Designing a minibinder against a Tsi6 domain-containing protein

The target is a Tsi6 domain-containing protein from a Xanthomonadales bacterium.

Target sequence: MCSWYIETRAEFFEVLDRAITQVQARCNAVPAQPMYRSILRQLQAMQAWTADGRTPLEAERDRIDIGLIAIREIDPQDDDDNADLHELLVQLGGYFEEWPDDETPIPEASETGSPGAD

Starting binder sequence: MRSIGYFLENFDSFSPRQREMYDKLLEKLYPVLIEHREEYSEEEIEEFFRVYEEYRRRLEEARRAA

A model of the two together, with the target as the first chain:
Amino acid sequence: MCSWYIETRAEFFEVLDRAITQVQARCNAVPAQPMYRSILRQLQAMQAWTADGRTPLEAERDRIDIGLIAIREIDPQDDDDNADLHELLVQLGGYFEEWPDDETPIPEASETGSPGAD
Amino acid sequence: MRSIGYFLENFDSFSPRQREMYDKLLEKLYPVLIEHREEYSEEEIEEFFRVYEEYRRRLEEARRAA
């Protein structure tokens, strides 16, 4: 398994857009499932709270539990789509909870210039 | 709680940062499981603790090796 990891704000927003797209599709396919609606509302809130470079408040970060929902309810062993969504939600939740300093884009060189800090 | 074993099965594939992120998420999961305990059997909750204890043990070993 190749791991990937959100390290910058740009990556966070790209992953957030992907997650919103996937969860919206699940809401459309299974409209009676309240779990997907809850996840979608949280993703959209994260998007709104970080618009224009805004730093989310601690109280706003405390309201987001999509990573925990993913661990409980989205089994990555069921299929590849679940594995992808599980990883998106866990990484978004972790990054949003910490909201680390924005790292500048990482050089493409193979040097160990990764910021490493949370 | 169908995916809790995932974290042990894939531990070696996770980056160090992912291991720390998952540790924080698993730590926060316990009070959520207790709040929703009617949705889970005692066996599922015990399995969570068994998995998380082993996860923490492997994480500590990995931290010392780094």

All structures here, and every gain or loss in binding, come from computation and have not been checked by experiment.

Mutant 1. The starting design is the first reference, and its Glu35, in helix 2, has no steady contact with the target. What does E35R do? Prediction: the mutant comes out ahead and becomes the reference. Arg35 lies against the target's Asp62 and forms salt bridges with it and with Glu97, and the binder shifts its pose. A positive side chain probably suits this acidic patch better than a negative one.

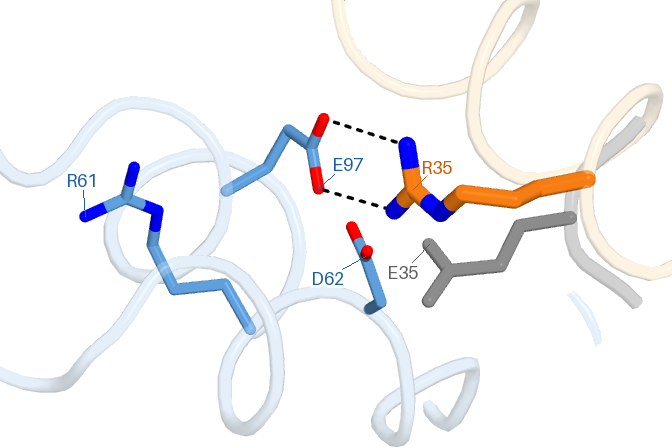
E35R near target Arg61, Asp62 and Glu97, with the old binder laid onto the new pose, the old side chain gray, the new one orange and target residues blue. Each close-up shows one of several predicted models, with close polar atoms joined by dashes; the discussion ignores those that don't recur across predictions.

Mutant 2. Binder Val32, also in helix 2, rests against the target's Asp65, Leu68 and Glu97. How does V32E fare? Prediction: affinity decreases in the model, and the reference stands. The pose shifts, and Glu32 trades the valine's contacts for a salt bridge with target Arg72. That pairing apparently does not repay the loss of a compact side chain that fits against Leu68.

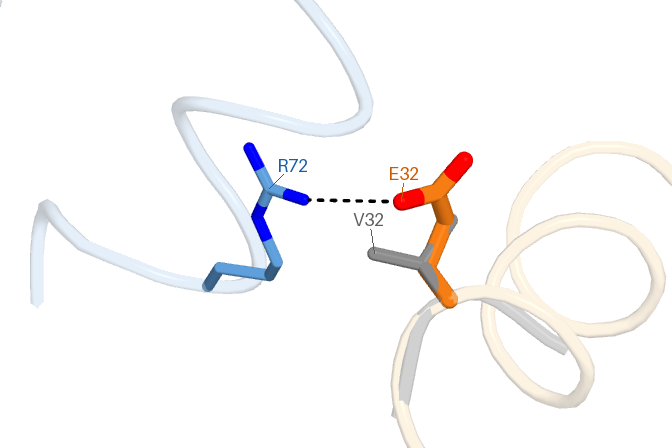
V32E and target Arg72, with the old binder laid onto the new pose.

Mutant 3. Arg2, in the binder's opening loop, makes a backbone-to-backbone hydrogen bond with target Arg72. Does R2Q matter? Prediction: the two designs come out about level, so the reference is retained. Gln2 makes the same bond. Because the link runs through the main chain, the side chain probably has little bearing on it.

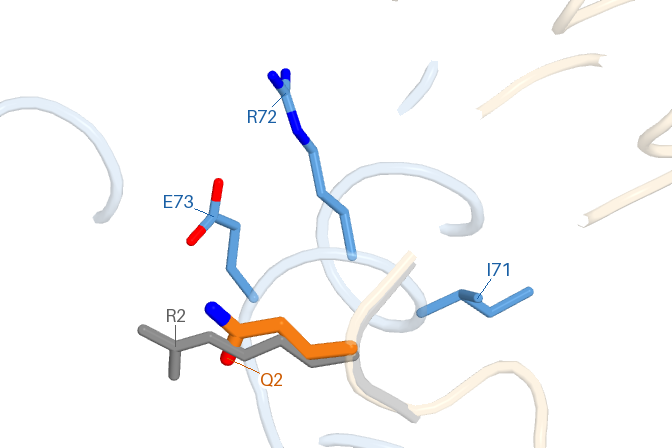
R2Q beside target Ile71, Arg72 and Glu73.

Mutant 4. Binder Met1 lies against the target's Ile71 and Arg72, while Phe48, in helix 3, only grazes the target's Leu68 and Ile71. What follows from M1L and F48I together? Prediction: the mutant falls behind and is set aside. In a shifted pose, Leu1 touches Arg72 and forms a backbone hydrogen bond with it but leaves Ile71, and Ile48 has no steady target contact. Thinner nonpolar cover for Ile71 may be the cost, though this mutant cannot divide the blame between its changes.

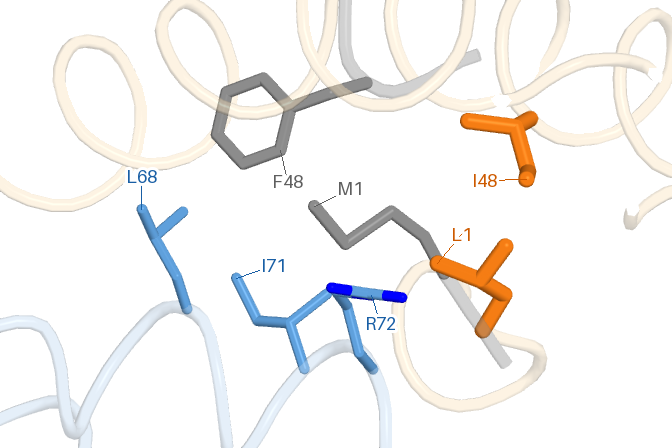
M1L and F48I with target Leu68, Ile71 and Arg72.

Mutant 5. Ser3, in the binder's opening loop, hydrogen-bonds to the target's Ile71 backbone and His86, and touches Pro76. His36, in helix 2, hydrogen-bonds to the backbone of target Asp62 and lies against Arg63 and Asp65. What happens with S3Y and H36R? Prediction: the mutant is far more likely to bind, by the model, and both changes enter the reference. Tyr3 keeps a backbone bond to Ile71 and spreads along the target from Ile71 to Pro76. Arg36 keeps the bond to Asp62 and adds a salt bridge with Asp65. A broad ring and a complementary charge could each help, and their shares are unknown.

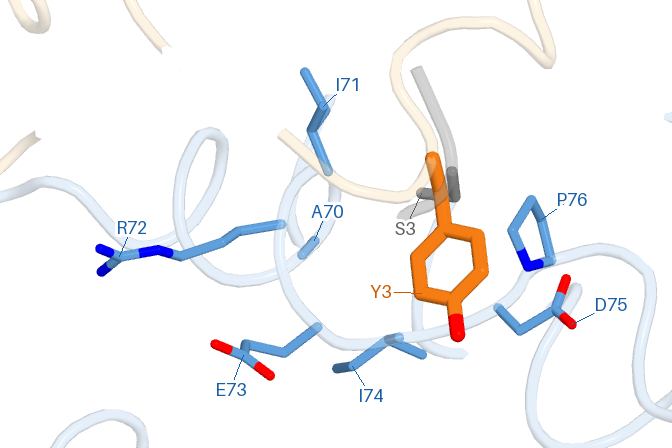
S3Y along the target stretch from Ala70 to Pro76.

Mutant 6. Binder Tyr6, in helix 1, rests on the target's Pro76 and Gln77, and Val32 sits against the target's Asp65, Leu68 and Glu97. What is the effect of Y6W with V32F? Prediction: a large drop in modelled affinity leaves the reference in place. Trp6 keeps the same partners. Phe32 reaches target Asp62 and Ile64 but leaves Glu97, while binder Arg36 no longer lies against Asp65 and binder Asn10 loses a hydrogen bond to Gln77. Either larger ring may crowd its neighbours.

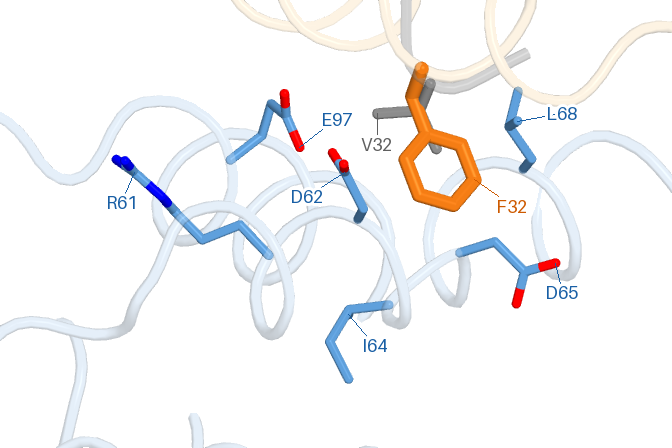
V32F among target Arg61, Asp62, Ile64, Asp65, Leu68 and Glu97.

Mutant 7. Binder Phe48 has only glancing contact with the target's Leu68 and Ile71. What does adding a hydroxyl group, F48Y, do? Prediction: the mutant moves ahead and is carried forward. Tyr48 brushes the same residues just as lightly, so its own contacts do not explain the gain. Elsewhere, binder Arg36 gains a hydrogen bond to the backbone of target Arg63, which suggests an indirect effect on how the helices settle.

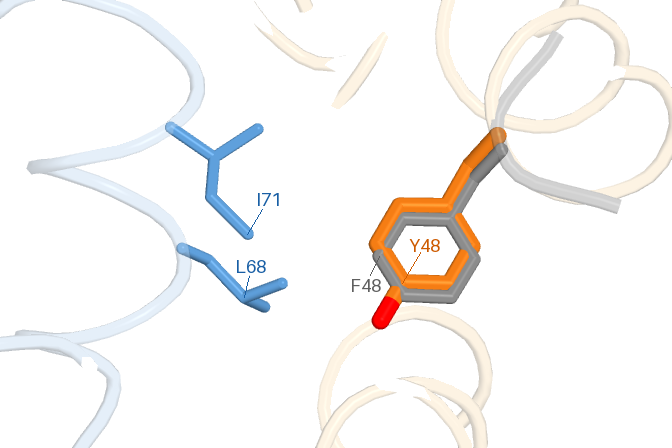
F48Y near target Leu68 and Ile71.

Mutant 8. Tyr40, in the binder's loop after helix 2, hydrogen-bonds to target Asp65 and leans on Leu68 and Arg72. How does Y40D compare? Prediction: it comes out far behind, and Tyr40 stays. The model cannot place this mutant on the target with confidence, so there are no new contacts to describe. Aspartate lacks the ring and the hydroxyl donor, and its charge would probably be unwelcome near Asp65.

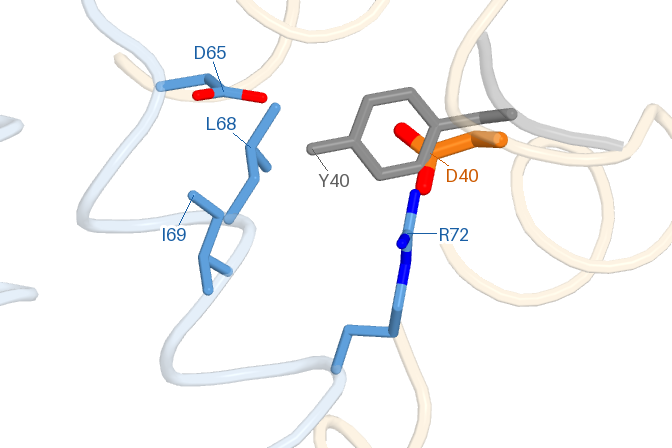
Y40D with target Asp65, Leu68, Ile69 and Arg72, the mutant laid onto the earlier design's pose.

Mutant 9. Binder Arg35 forms salt bridges with the target's Asp62 and Glu97. What does R35E, a return to the starting residue, do in the present reference? Prediction: computed affinity decreases sharply, and the change is dropped. Glu35 again finds no steady partner, and binder Met1 loses its contacts with target Ile71 and Arg72. Together with mutant 1, this supports the inference that the acidic patch rewards a positive charge at position 35.

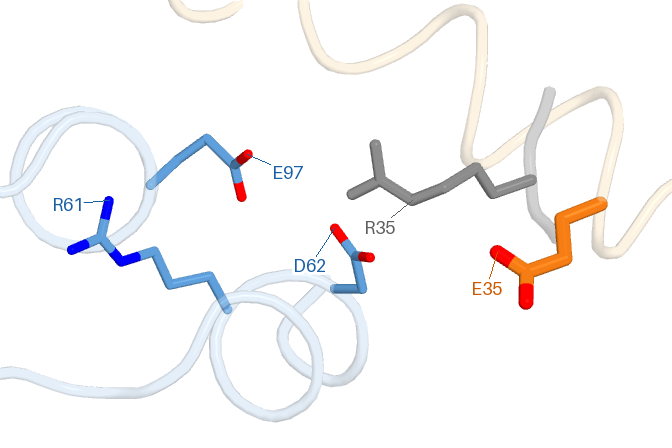
R35E near target Arg61, Asp62 and Glu97.

Mutant 10. Binder Glu39, in helix 2, sits close to a like charge, the target's Asp65. What comes of E39V? Prediction: the mutant is less likely to bind, by the model, so Glu39 remains. Val39 has no steady target contact. Removing a possible repulsion might be expected to help, and the contacts do not explain why it fails to. Valine's weaker preference for helices is one possibility.

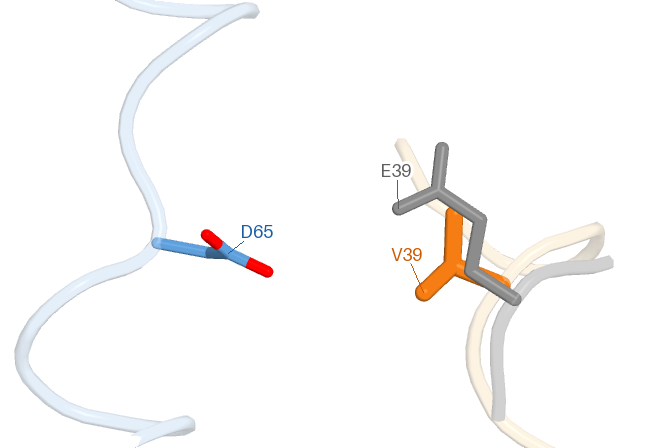
E39V near target Asp65.

Mutant 11. Binder Glu9, in helix 1, just brushes target Gln77. Leu25, in helix 2, lies against the target's Val90, Gln91 and Gly94. How do E9V and L25F fare together? Prediction: the pair trails the reference by a wide margin and is discarded. Val9 has no steady contact. Phe25 keeps Val90 but turns from Gln91 and Gly94 toward Gly67 and Ile71, and binder Phe7 loses touch with target His86. The ring may be too bulky for this spot, although E9V could also contribute.

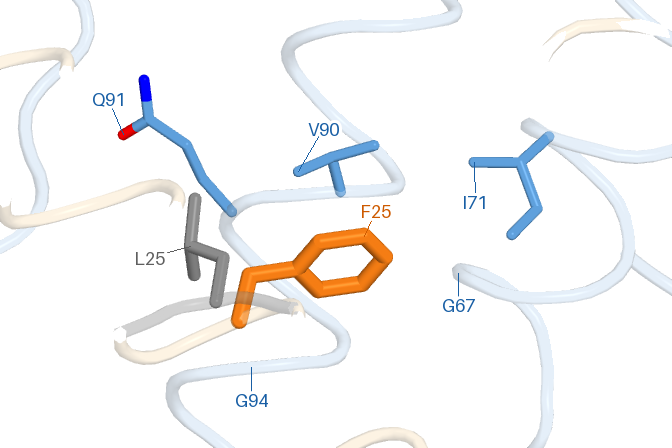
L25F among target Gly67, Ile71, Val90, Gln91 and Gly94.

Mutant 12. Binder Leu33, in helix 2, rests against target Leu68. What does its isomer do in L33I? Prediction: modelled affinity falls steeply, and the reference keeps Leu33. Ile33 still touches Leu68, while binder Met1 loses target Arg72 and binder Phe7 loses target His86. These small differences hardly account for so large a drop. Isoleucine branches nearer the backbone, which may alter the fit of the helix.

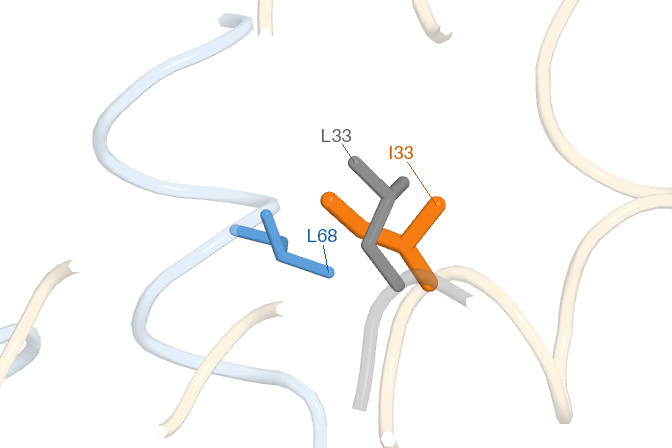
L33I beside target Leu68.

Mutant 13. Binder Tyr3 runs along the target from Ile71 to Pro76 and has a backbone hydrogen bond with Ile71. What is the result of Y3I? Prediction: the mutant is much less likely to bind, by the model, and is not kept. No reliable pose emerges for it. Nonpolar character alone seems insufficient here, and the long, flat tyrosine probably covers this stretch in a way that isoleucine cannot.

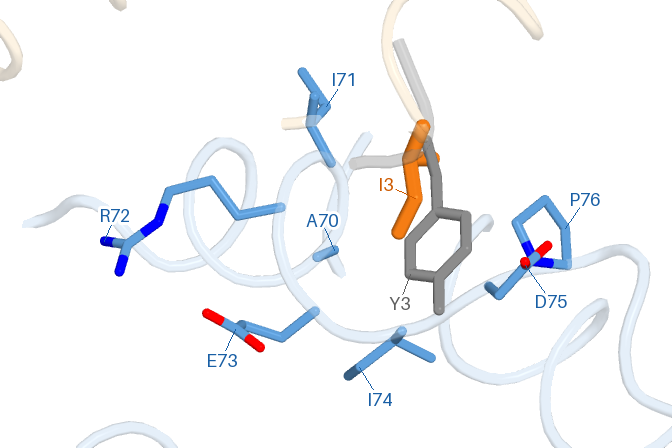
Y3I with the target stretch from Ala70 to Pro76.

Mutant 14. Binder Met1 still touches the target's Ile71 and Arg72. What does M1L do on its own? Prediction: it lands well behind the reference, which is unchanged. Leu1 touches the same residues, and the only contact lost is between binder Phe7 and target His86, so the size of the drop is largely unexplained. The flexible, unbranched methionine may fit more comfortably. M1L could therefore have contributed to the loss in mutant 4, though that had a different reference.

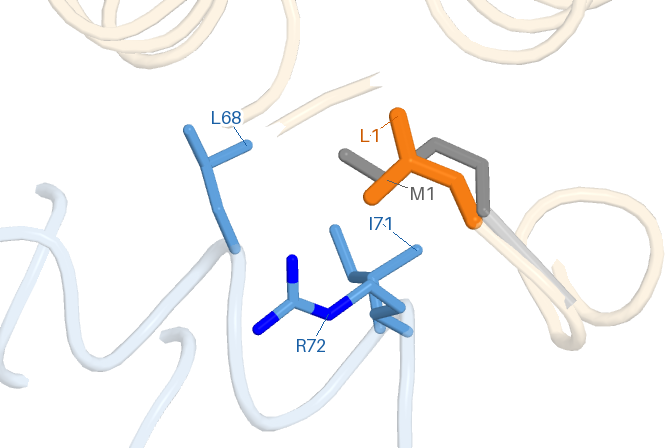
M1L near target Leu68, Ile71 and Arg72.

Mutant 15. Binder Val32 remains against the target's Asp65, Leu68 and Glu97. How does V32E fare now that the reference carries Tyr3, Arg36 and Tyr48? Prediction: affinity decreases greatly in the model, and Val32 stays. Glu32 touches only Leu68, with no salt bridge to Arg72 this time, and binder Tyr3 no longer lies against target Ile71. A carboxylate is probably a poor match for a site flanked by Asp65 and Glu97.

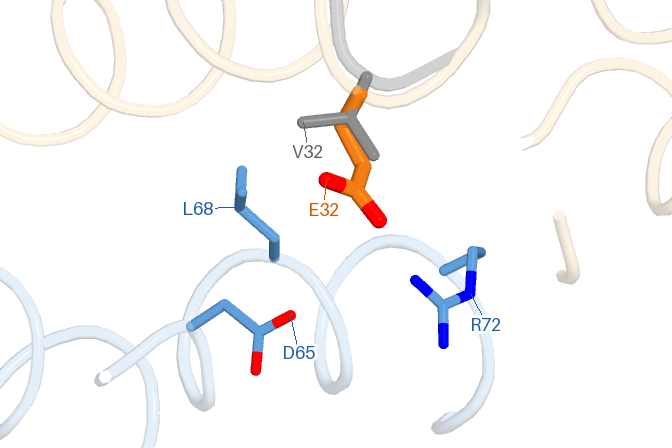
V32E with target Asp65, Leu68 and Arg72, the old binder laid onto the new pose.

Mutant 16. Binder Val32 has acidic target neighbours, Asp65 and Glu97, as well as the nonpolar Leu68. What does the opposite charge, V32R, bring? Prediction: the mutant comes out behind, and the reference holds. Arg32 touches Leu68, forms salt bridges with target Asp62 and Glu97, and hydrogen-bonds to the backbone of Arg61. However, binder Arg35 already pairs with those acids and now no longer lies against Asp62, so the arginines may compete. The results at position 32 all fit a preference for a small, uncharged side chain.

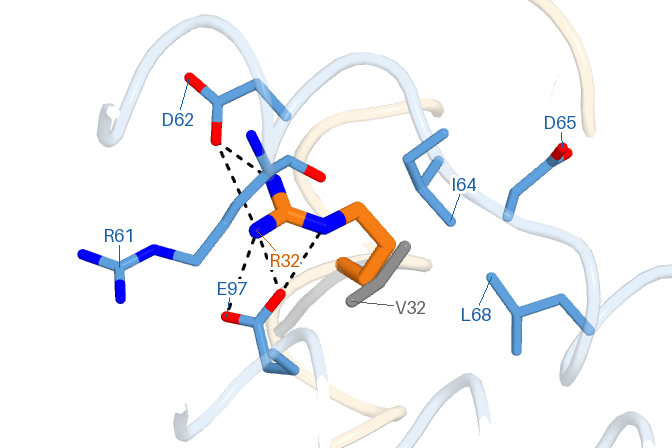
V32R among target Arg61, Asp62, Ile64, Asp65, Leu68 and Glu97.

Mutant 17. Binder Arg17, in helix 2, leans on target Tyr5 and forms a salt bridge with Glu7. Binder Leu26 only skims target Ile71. What do R17E and L26F do together? Prediction: computed affinity decreases, and neither change is adopted. Both new residues lack steady target contacts, and binder Tyr3 stops resting on Ile71. Reversing the charge that faces Glu7 is a plausible cause, but its effect cannot be separated from that of L26F.

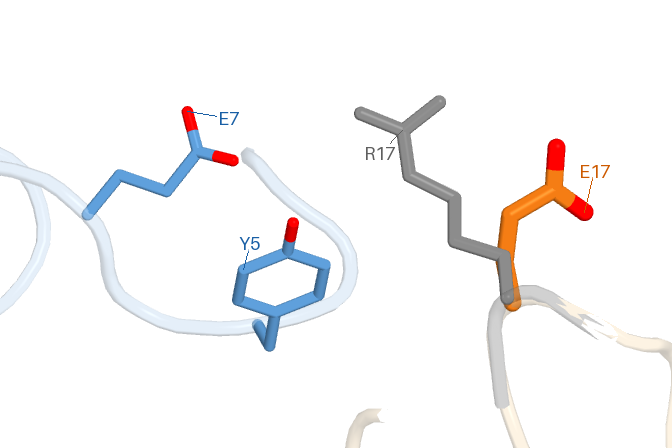
R17E near target Tyr5 and Glu7.

Mutant 18. Binder Leu25 lies against the target's Val90, Gln91 and Gly94. What happens when L25V shortens it? Prediction: the mutant comes out ahead and becomes the reference. Val25 touches only Val90, while binder Met21 now meets target Gln91 and binder Lys28 meets target Glu97. Binder Met1 and Phe7 give up contacts with Arg72 and His86, respectively. The smaller side chain may let helix 2 settle more closely, which would agree with the loss seen when Phe25 was present.

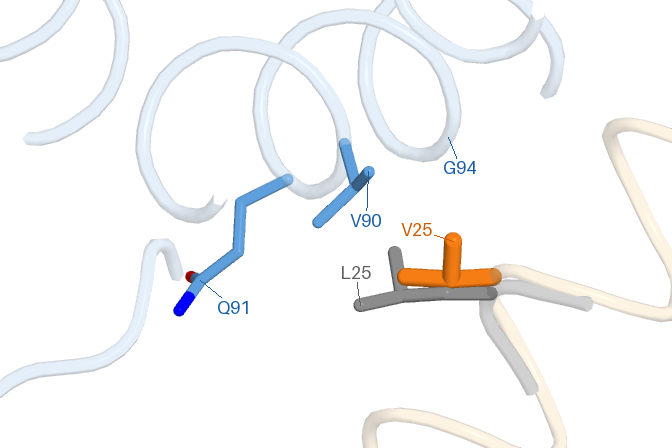
L25V near target Val90, Gln91 and Gly94.

The best design overall is mutant 18, which carries S3Y, L25V, E35R, H36R and F48Y. It comes out far ahead of the starting design in the prediction, and its modelled interface is a confident one.

Final binder sequence: MRYIGYFLENFDSFSPRQREMYDKVLEKLYPVLIRRREEYSEEEIEEYFRVYEEYRRRLEEARRAA

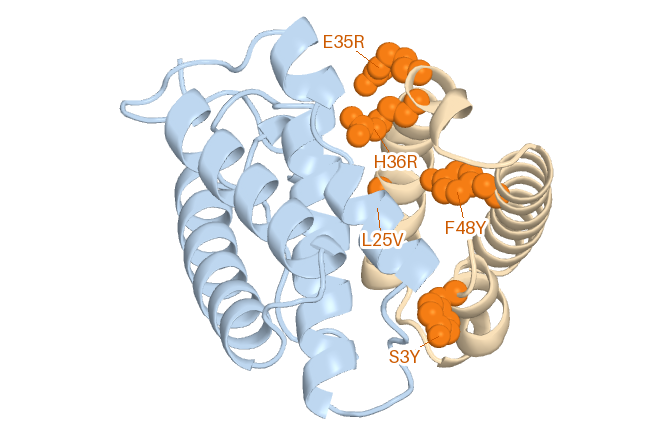
The whole final complex, with the target pale blue, the binder pale orange and the side chains that differ from the start as orange spheres.

The predictions favor a binder that brings positive charge to the target's acidic patch, with arginine at binder position 35 facing Asp62 and Glu97. Arg36 complements it at Asp65, although that change was never tested alone. Farther along the interface, the binder's Arg17 and Lys24 pair with the target's Glu7 and Glu98. The predictions also favor tyrosine at binder position 3, lying along the target from Ile71 to Pro76, and at position 40, where it meets Asp65, Leu68 and Arg72.

Between these anchors, the model prefers nonpolar side chains of particular size and shape: valine at binder position 25 against target Val90, valine at 32 and leucine at 33 against Leu68, and methionine at 1 against Ile71. Tyrosine is preferred to phenylalanine at 48, perhaps indirectly, while position 2 accepts arginine or glutamine about equally.

The changes to avoid, by these predictions, are acidic residues at binder positions 32, 35 and 40, arginine at 32, isoleucine at 3 or 33, leucine at 1 and valine at 39. Aromatic rings at 25 and 32 are also suspect, though each was tried only alongside another change. On this target, neither an added salt bridge nor a conservative substitution guarantees a better predicted binder.